Designing a minibinder against Helicobacter pylori ribosome-binding factor A

The starting design is a helical minibinder of 69 residues: SMFEEIKAAFDEAVEKKDLEGLLKAFEDLQELMQEELEKSGSDKISKKREYKRLKNKIVIKIRKLMEKL

Its target is ribosome-binding factor A from Helicobacter pylori: MNAHKERLESNLLELLQEALASLNDGELNSLSVTKVECSKGKHHAYVFVLSSDHKILSKLKKAEGLIRQFVLQASGWFKCPKLSFVLDNSLEKQLRLDAIFNEIAKGKGND

Every structure and binding outcome here comes from computation, not experiment.

The binder engages through its second and third helices. On helix 2, L23, F26 and E27 lie against the target stretch from L95 to N102. On helix 3, N56 hydrogen-bonds to target Q17 and S32, while V59, I60, I62 and M66 cover a surface that includes target L13, T34, L91 and L95. Binder R63 and E67 form salt bridges with target D88 and K35, respectively. Each variant is built on, and compared with, the best design so far, called the incumbent.

1. Given E27Y and I60F, the variant is expected to fall far short of the incumbent in binding the target. In the incumbent, E27 rests against target A99 and N102, and I60 against target L13. The variant cannot be placed reliably on the target. The aromatic rings may be too bulky, but neither edit can be blamed alone, and both are dropped.

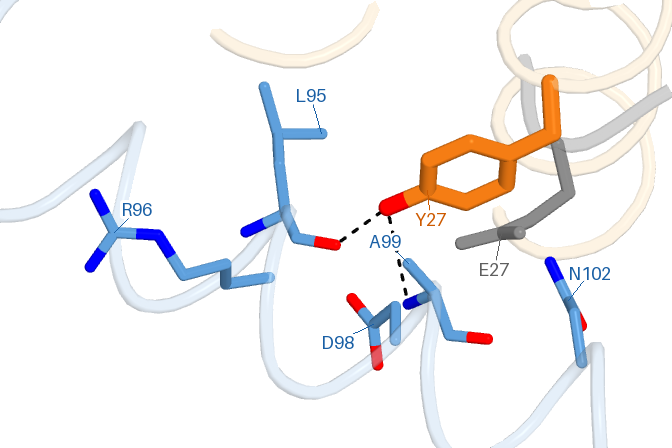
E27Y near target L95, A99 and N102, with the old side chain gray, the new one orange and target residues blue. Here and below, any dashes link polar atoms that lie close in one sampled model; some don't hold up in repeat predictions, and the text doesn't count them.

2. Predicted binding after E27V and I62T is stronger. V27 gives up target A99 and N102 and only grazes target L95, while position 62 shifts from target L95 to L91. Binder L23 also gains contact with target Q94 and L95. The smaller side chains may let the binder settle better against this target helix. The variant becomes the incumbent.

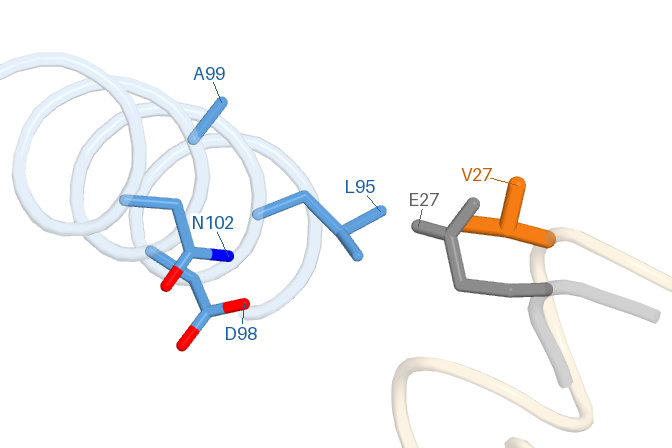
E27V beside target L95, D98, A99 and N102.

3. Carrying N56Q and E67W, the binder is predicted to be severely impaired relative to the incumbent. N56 normally hydrogen-bonds to target Q17 and S32, and E67 pairs with target K35. Glutamine may overreach those partners, and tryptophan replaces a charge with bulk, but there is no dependable model of the complex to confirm either idea. Neither edit is kept.

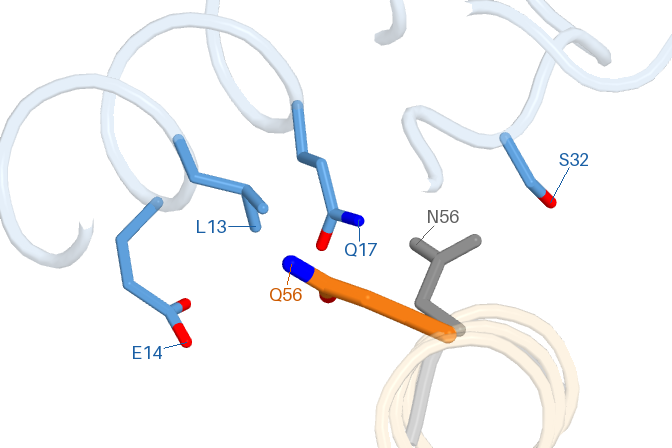
N56Q, laid onto the earlier design's pose, near target Q17 and S32.

4. The sequence containing V59I and R63L is modelled to bind far more loosely. In the incumbent, V59 sits against target S32 and T34, and R63 lies along target T34 while pairing with target D88. The variant's placement is uncertain. Leucine cannot make that salt bridge, a plausible cost, though the larger isoleucine may contribute. The incumbent stays.

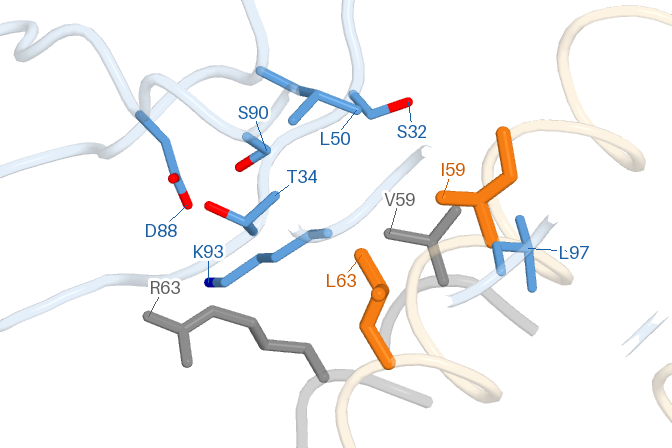
V59I and R63L with target S32, T34, L50 and D88.

5. The pair E20R and M66I is a predicted improvement. E20, on helix 2, holds a negative charge close to target D98. Arginine turns that likely repulsion into a salt bridge and adds a hydrogen bond to target N102. I66 keeps methionine's contacts with target S90 and Q94, though not L91. The charge reversal is an attractive explanation, but it is not tested alone. Both edits are carried forward.

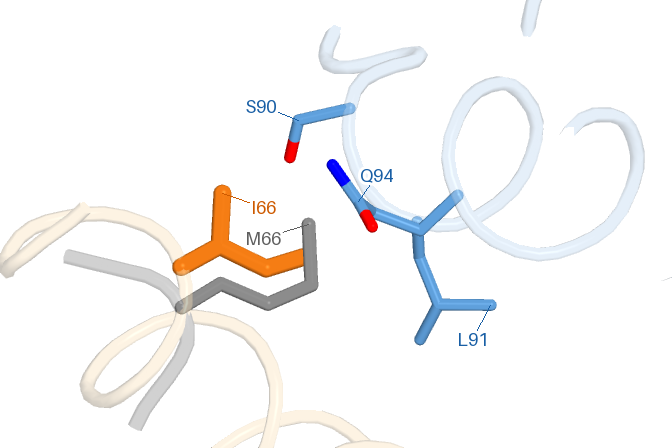
M66I with target S90, L91 and Q94.

6. The computed consequence of R20K and I60M is roughly preserved binding. K20 remains positive but only brushes target D98 and N102, while M60 meets target L13 as isoleucine does. The exact arginine contacts may be dispensable, or the edits may offset each other. The incumbent keeps R20 and I60.

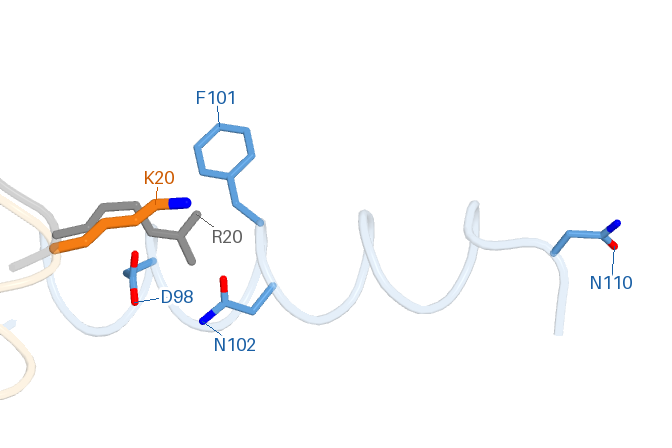
R20K near target D98, F101 and N102.

7. Given L69Q, the variant is expected to bind about as well as the incumbent. L69, the binder's terminal residue, only skims target Q94, and glutamine finds no lasting partner. Binder L23 also loses contact with target D98, at no evident cost. The chain end appears to contribute little, and the edit is not adopted.

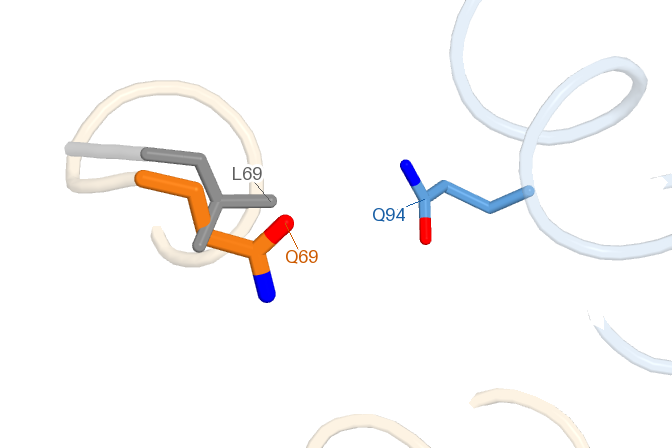
L69Q near target Q94.

8. Modelled binding after V59T and T62L is much weaker. The incumbent sets V59 against target S32 and T34 and T62 against target L91, whereas the variant has no trustworthy docked arrangement. Leucine may fit poorly beside target L91, or threonine may sit badly at 59, but the contacts do not settle the cause. Both edits are discarded.

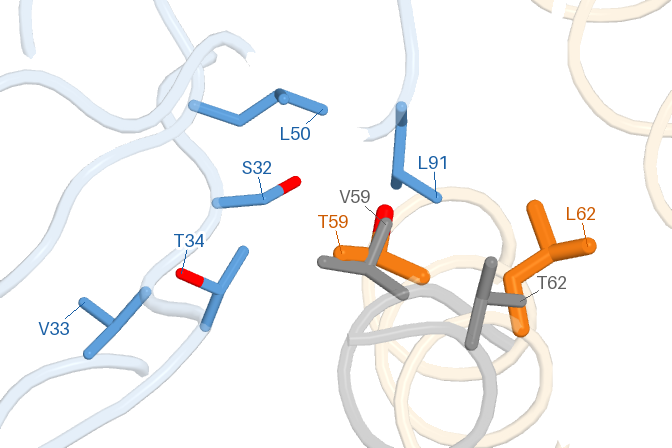
V59T and T62L with target S32, T34, L50 and L91.

9. Carrying V59S and E67Q, the binder is essentially unchanged in predicted binding. S59 makes only glancing contact with target S32, T34 and L50, and Q67 loses the salt bridge to target K35. Elsewhere, binder R49 gains a salt bridge to target E18, and binder K52 moves its hydrogen bond from the backbone of target N29 to that of L31. These adjustments may compensate. The incumbent is retained.

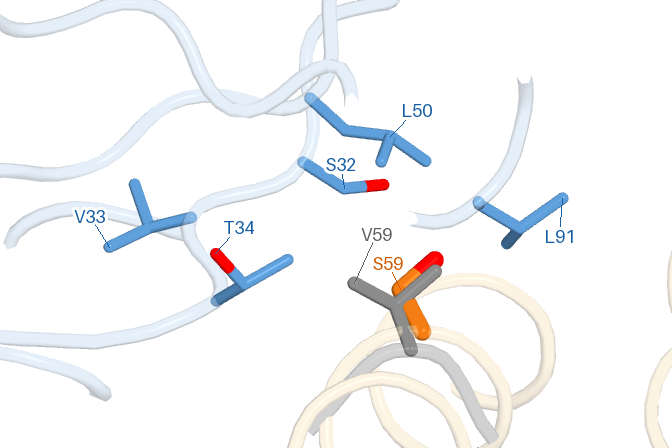
V59S with target S32, T34 and L50.

10. The sequence containing I60K and I66L is predicted to hold the target much more loosely. Beforehand, I60 touches target L13 and I66 touches target S90 and Q94; afterwards, no convincing complex emerges. A charge beside a nonpolar leucine is probably costly, though the altered branching at 66 could also matter. Neither edit survives.

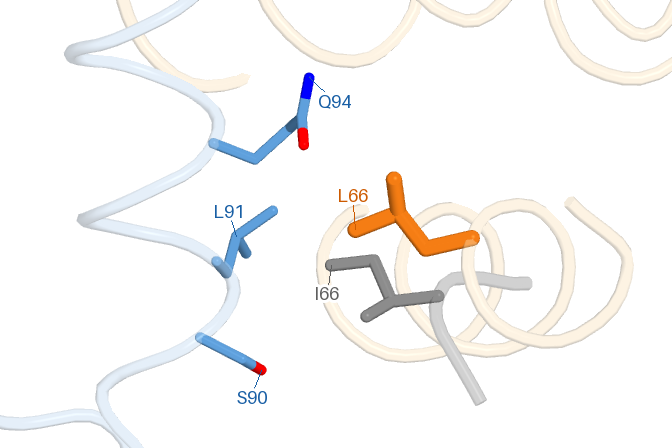
I66L with target S90, L91 and Q94.

11. E67D is computed to be an improvement. Glutamate both lies against target K35 and forms a salt bridge with it, while aspartate, shorter by a methylene, keeps just the bridge. Here the gain belongs to a single edit. A shorter side chain may sacrifice less freedom on pairing, although the contacts alone do not explain the benefit. D67 joins the incumbent.

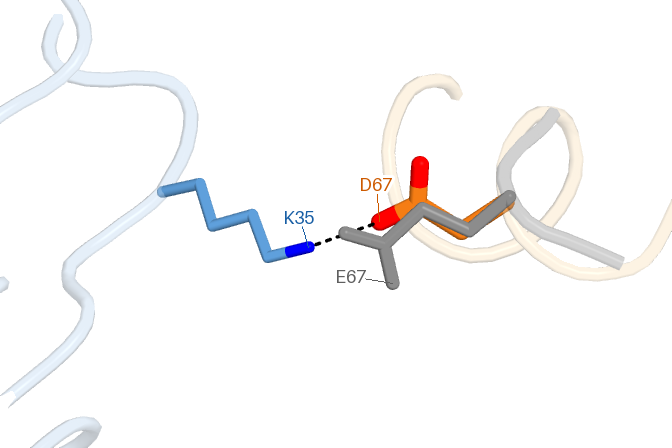
E67D beside target K35.

12. The expected consequence of R20P and I66K is greatly weakened binding. P20 loses arginine's salt bridge to target D98 and its contact with target F101, and proline can also disturb a helix. K66 only grazes target S90, L91 and Q94, where isoleucine sits snugly. New contacts, including a salt bridge from binder E31 to target K106, apparently cannot make up the loss. The variant is set aside.

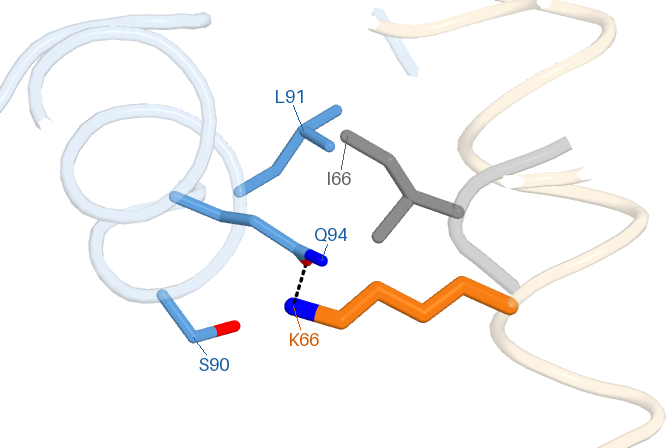
I66K with target S90, L91 and Q94.

13. Given L19Q and V59M, the variant is expected to bind far less well than the incumbent. L19, on helix 2, leans on target Q94, and V59 on target S32 and T34. The variant's binding mode is unresolved. Methionine may be too long for its site, and glutamine may weaken nonpolar packing at 19. The incumbent stands.

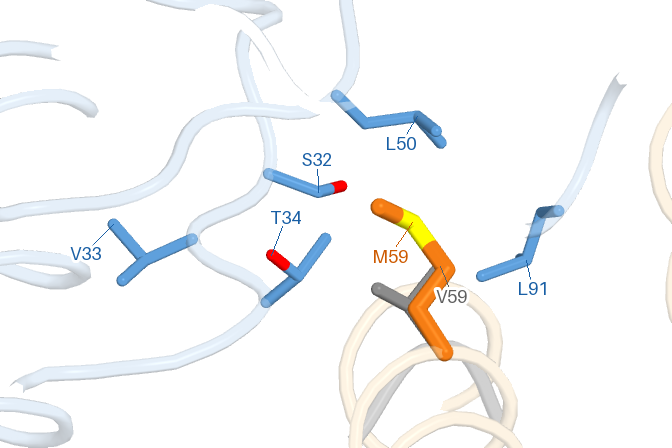
V59M, laid onto the earlier design's pose, near target S32, T34 and L50.

14. Computed binding after L23V and V59F is much weaker. In the incumbent, L23 reaches target Q94, L95 and D98, and V59 lies against target S32 and T34. No reliable placement is found for the variant. Valine could leave a gap at 23 while phenylalanine crowds the site at 59. Both edits are rejected.

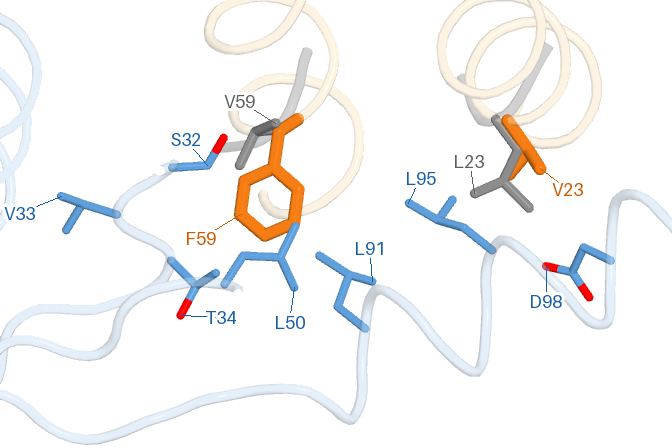
L23V and V59F with target S32, T34, L95 and D98.

15. Carrying E31K, the binder is predicted to be about level with the incumbent. Neither glutamate nor lysine at this helix 2 position makes a persistent contact with the target, which probably explains why even a charge reversal matters so little. E31 stays.

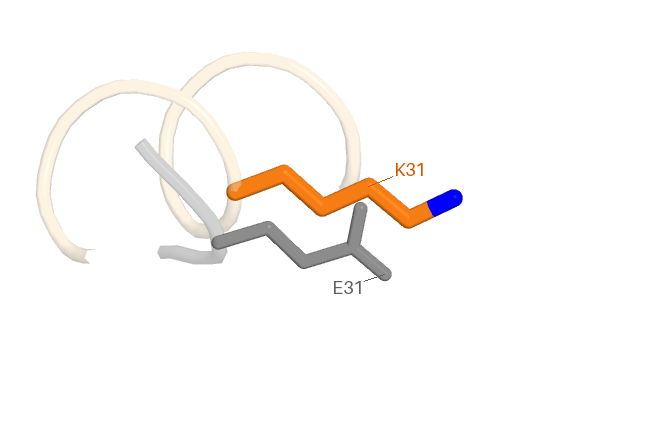
E31K, with no target residue close enough to be drawn.

16. The sequence containing L19A and L23V is expected to bind far less tightly. Both leucines contact target Q94, and L23 also meets target L95 and D98. With both shortened, the binder has no well-defined position on the target. L23V also occurs in variant 14, which casts suspicion on it without isolating it. The leucines are retained.

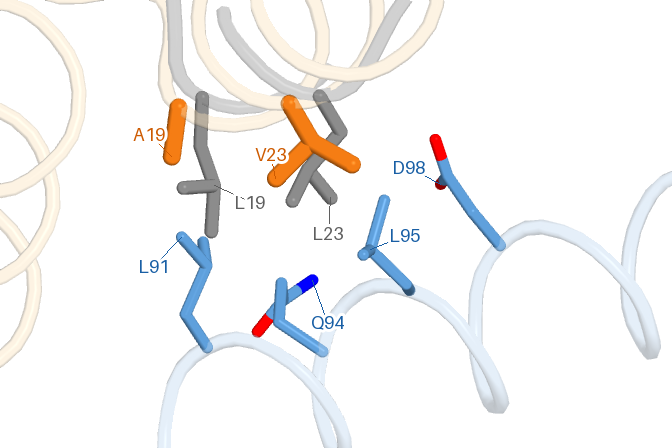
L23V and L19A with target L91, Q94, L95 and D98.

17. The pair I6V and I60V is a modelled improvement. Position 6, on helix 1, has no stable target contact before or after. V60 keeps target L13 and adds target T34. Nearby, binder V59 trades target S32 for L91, and binder K52 gains contact with target S30 and a hydrogen bond to the backbone of target L31. The smaller residue at 60 may let helix 3 seat better, though an indirect effect of I6V remains possible. Both edits enter the incumbent.

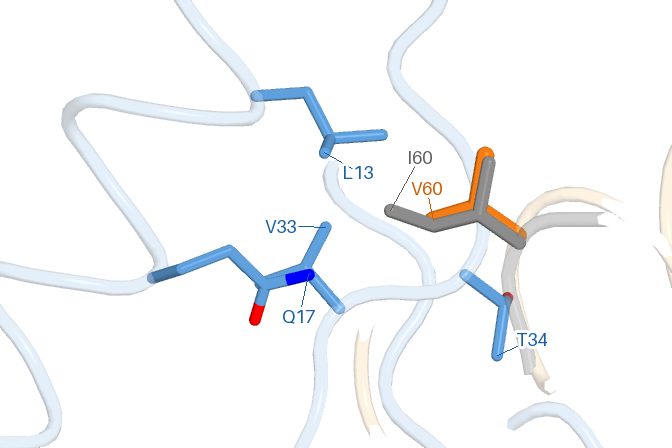
I60V with target L13, Q17, V33 and T34.

18. The predicted consequence of K17N and L69Q is largely preserved binding. Binder position 17 lies in a loop and has no regular target partner with either residue. Q69, like leucine, just brushes target Q94. As in variant 7, the periphery seems tolerant, and the incumbent is unchanged.

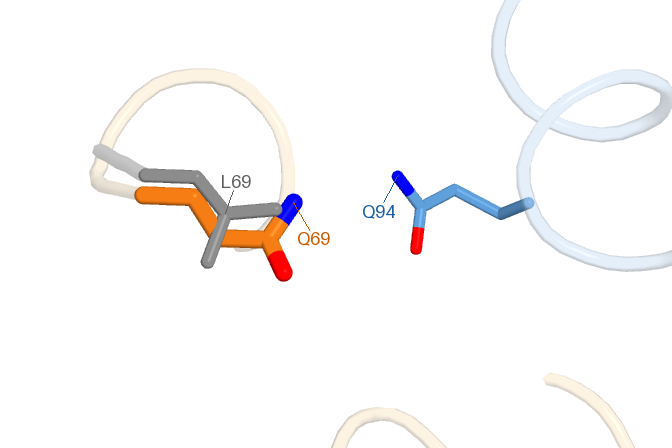
L69Q beside target Q94.

The best design overall is variant 17, which carries I6V, E20R, E27V, I60V, I62T, M66I and E67D. It is predicted to bind far better than the starting design, and its interface is modelled with confidence.

Its sequence is: SMFEEVKAAFDEAVEKKDLRGLLKAFVDLQELMQEELEKSGSDKISKKREYKRLKNKIVVKTRKLIDKL

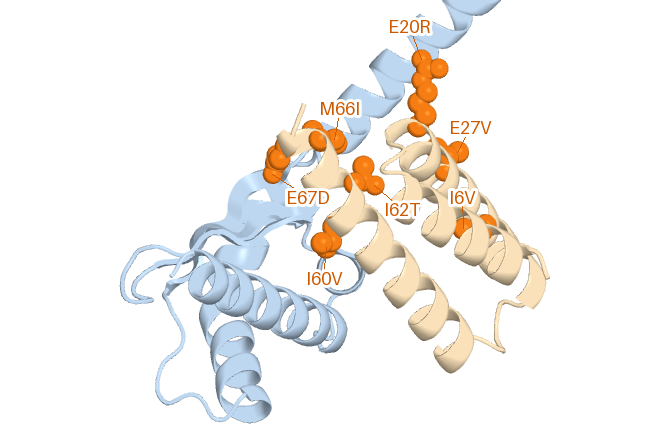
The final complex, with the target pale blue, the binder pale orange and side chains that differ from the start shown as orange spheres.

The predictions favor a mostly nonpolar interface flanked by complementary charges. On binder helix 2, L23, F26 and V27 gather around target L95, with F26 also reaching target L50 and L91. They favor keeping leucine at 19 and 23, and placing a positive residue at 20, opposite target D98.

On helix 3, they favor compact, beta-branched side chains: V59 and V60 over target T34, L13 and L91, T62 against target L91, and I66 against target S90, L91 and Q94. Polar contacts complete the interface, with K52 bonding to the backbone of target L31, N56 to target S32 and R63 to target D88. Aspartate is preferred over glutamate at 67, facing target K35, the only gain traced to a single edit. Binder positions 17, 31 and 69 tolerate the replacements tried.

The cautions all rest on paired edits, so each is provisional. The predictions disfavor anything larger than valine at 59, aromatic rings at 27, 60 or 67, lysine at 60 or 66, leucine at 62 or 66, proline at 20, shortening the leucines at 19 and 23, and replacing N56 or R63.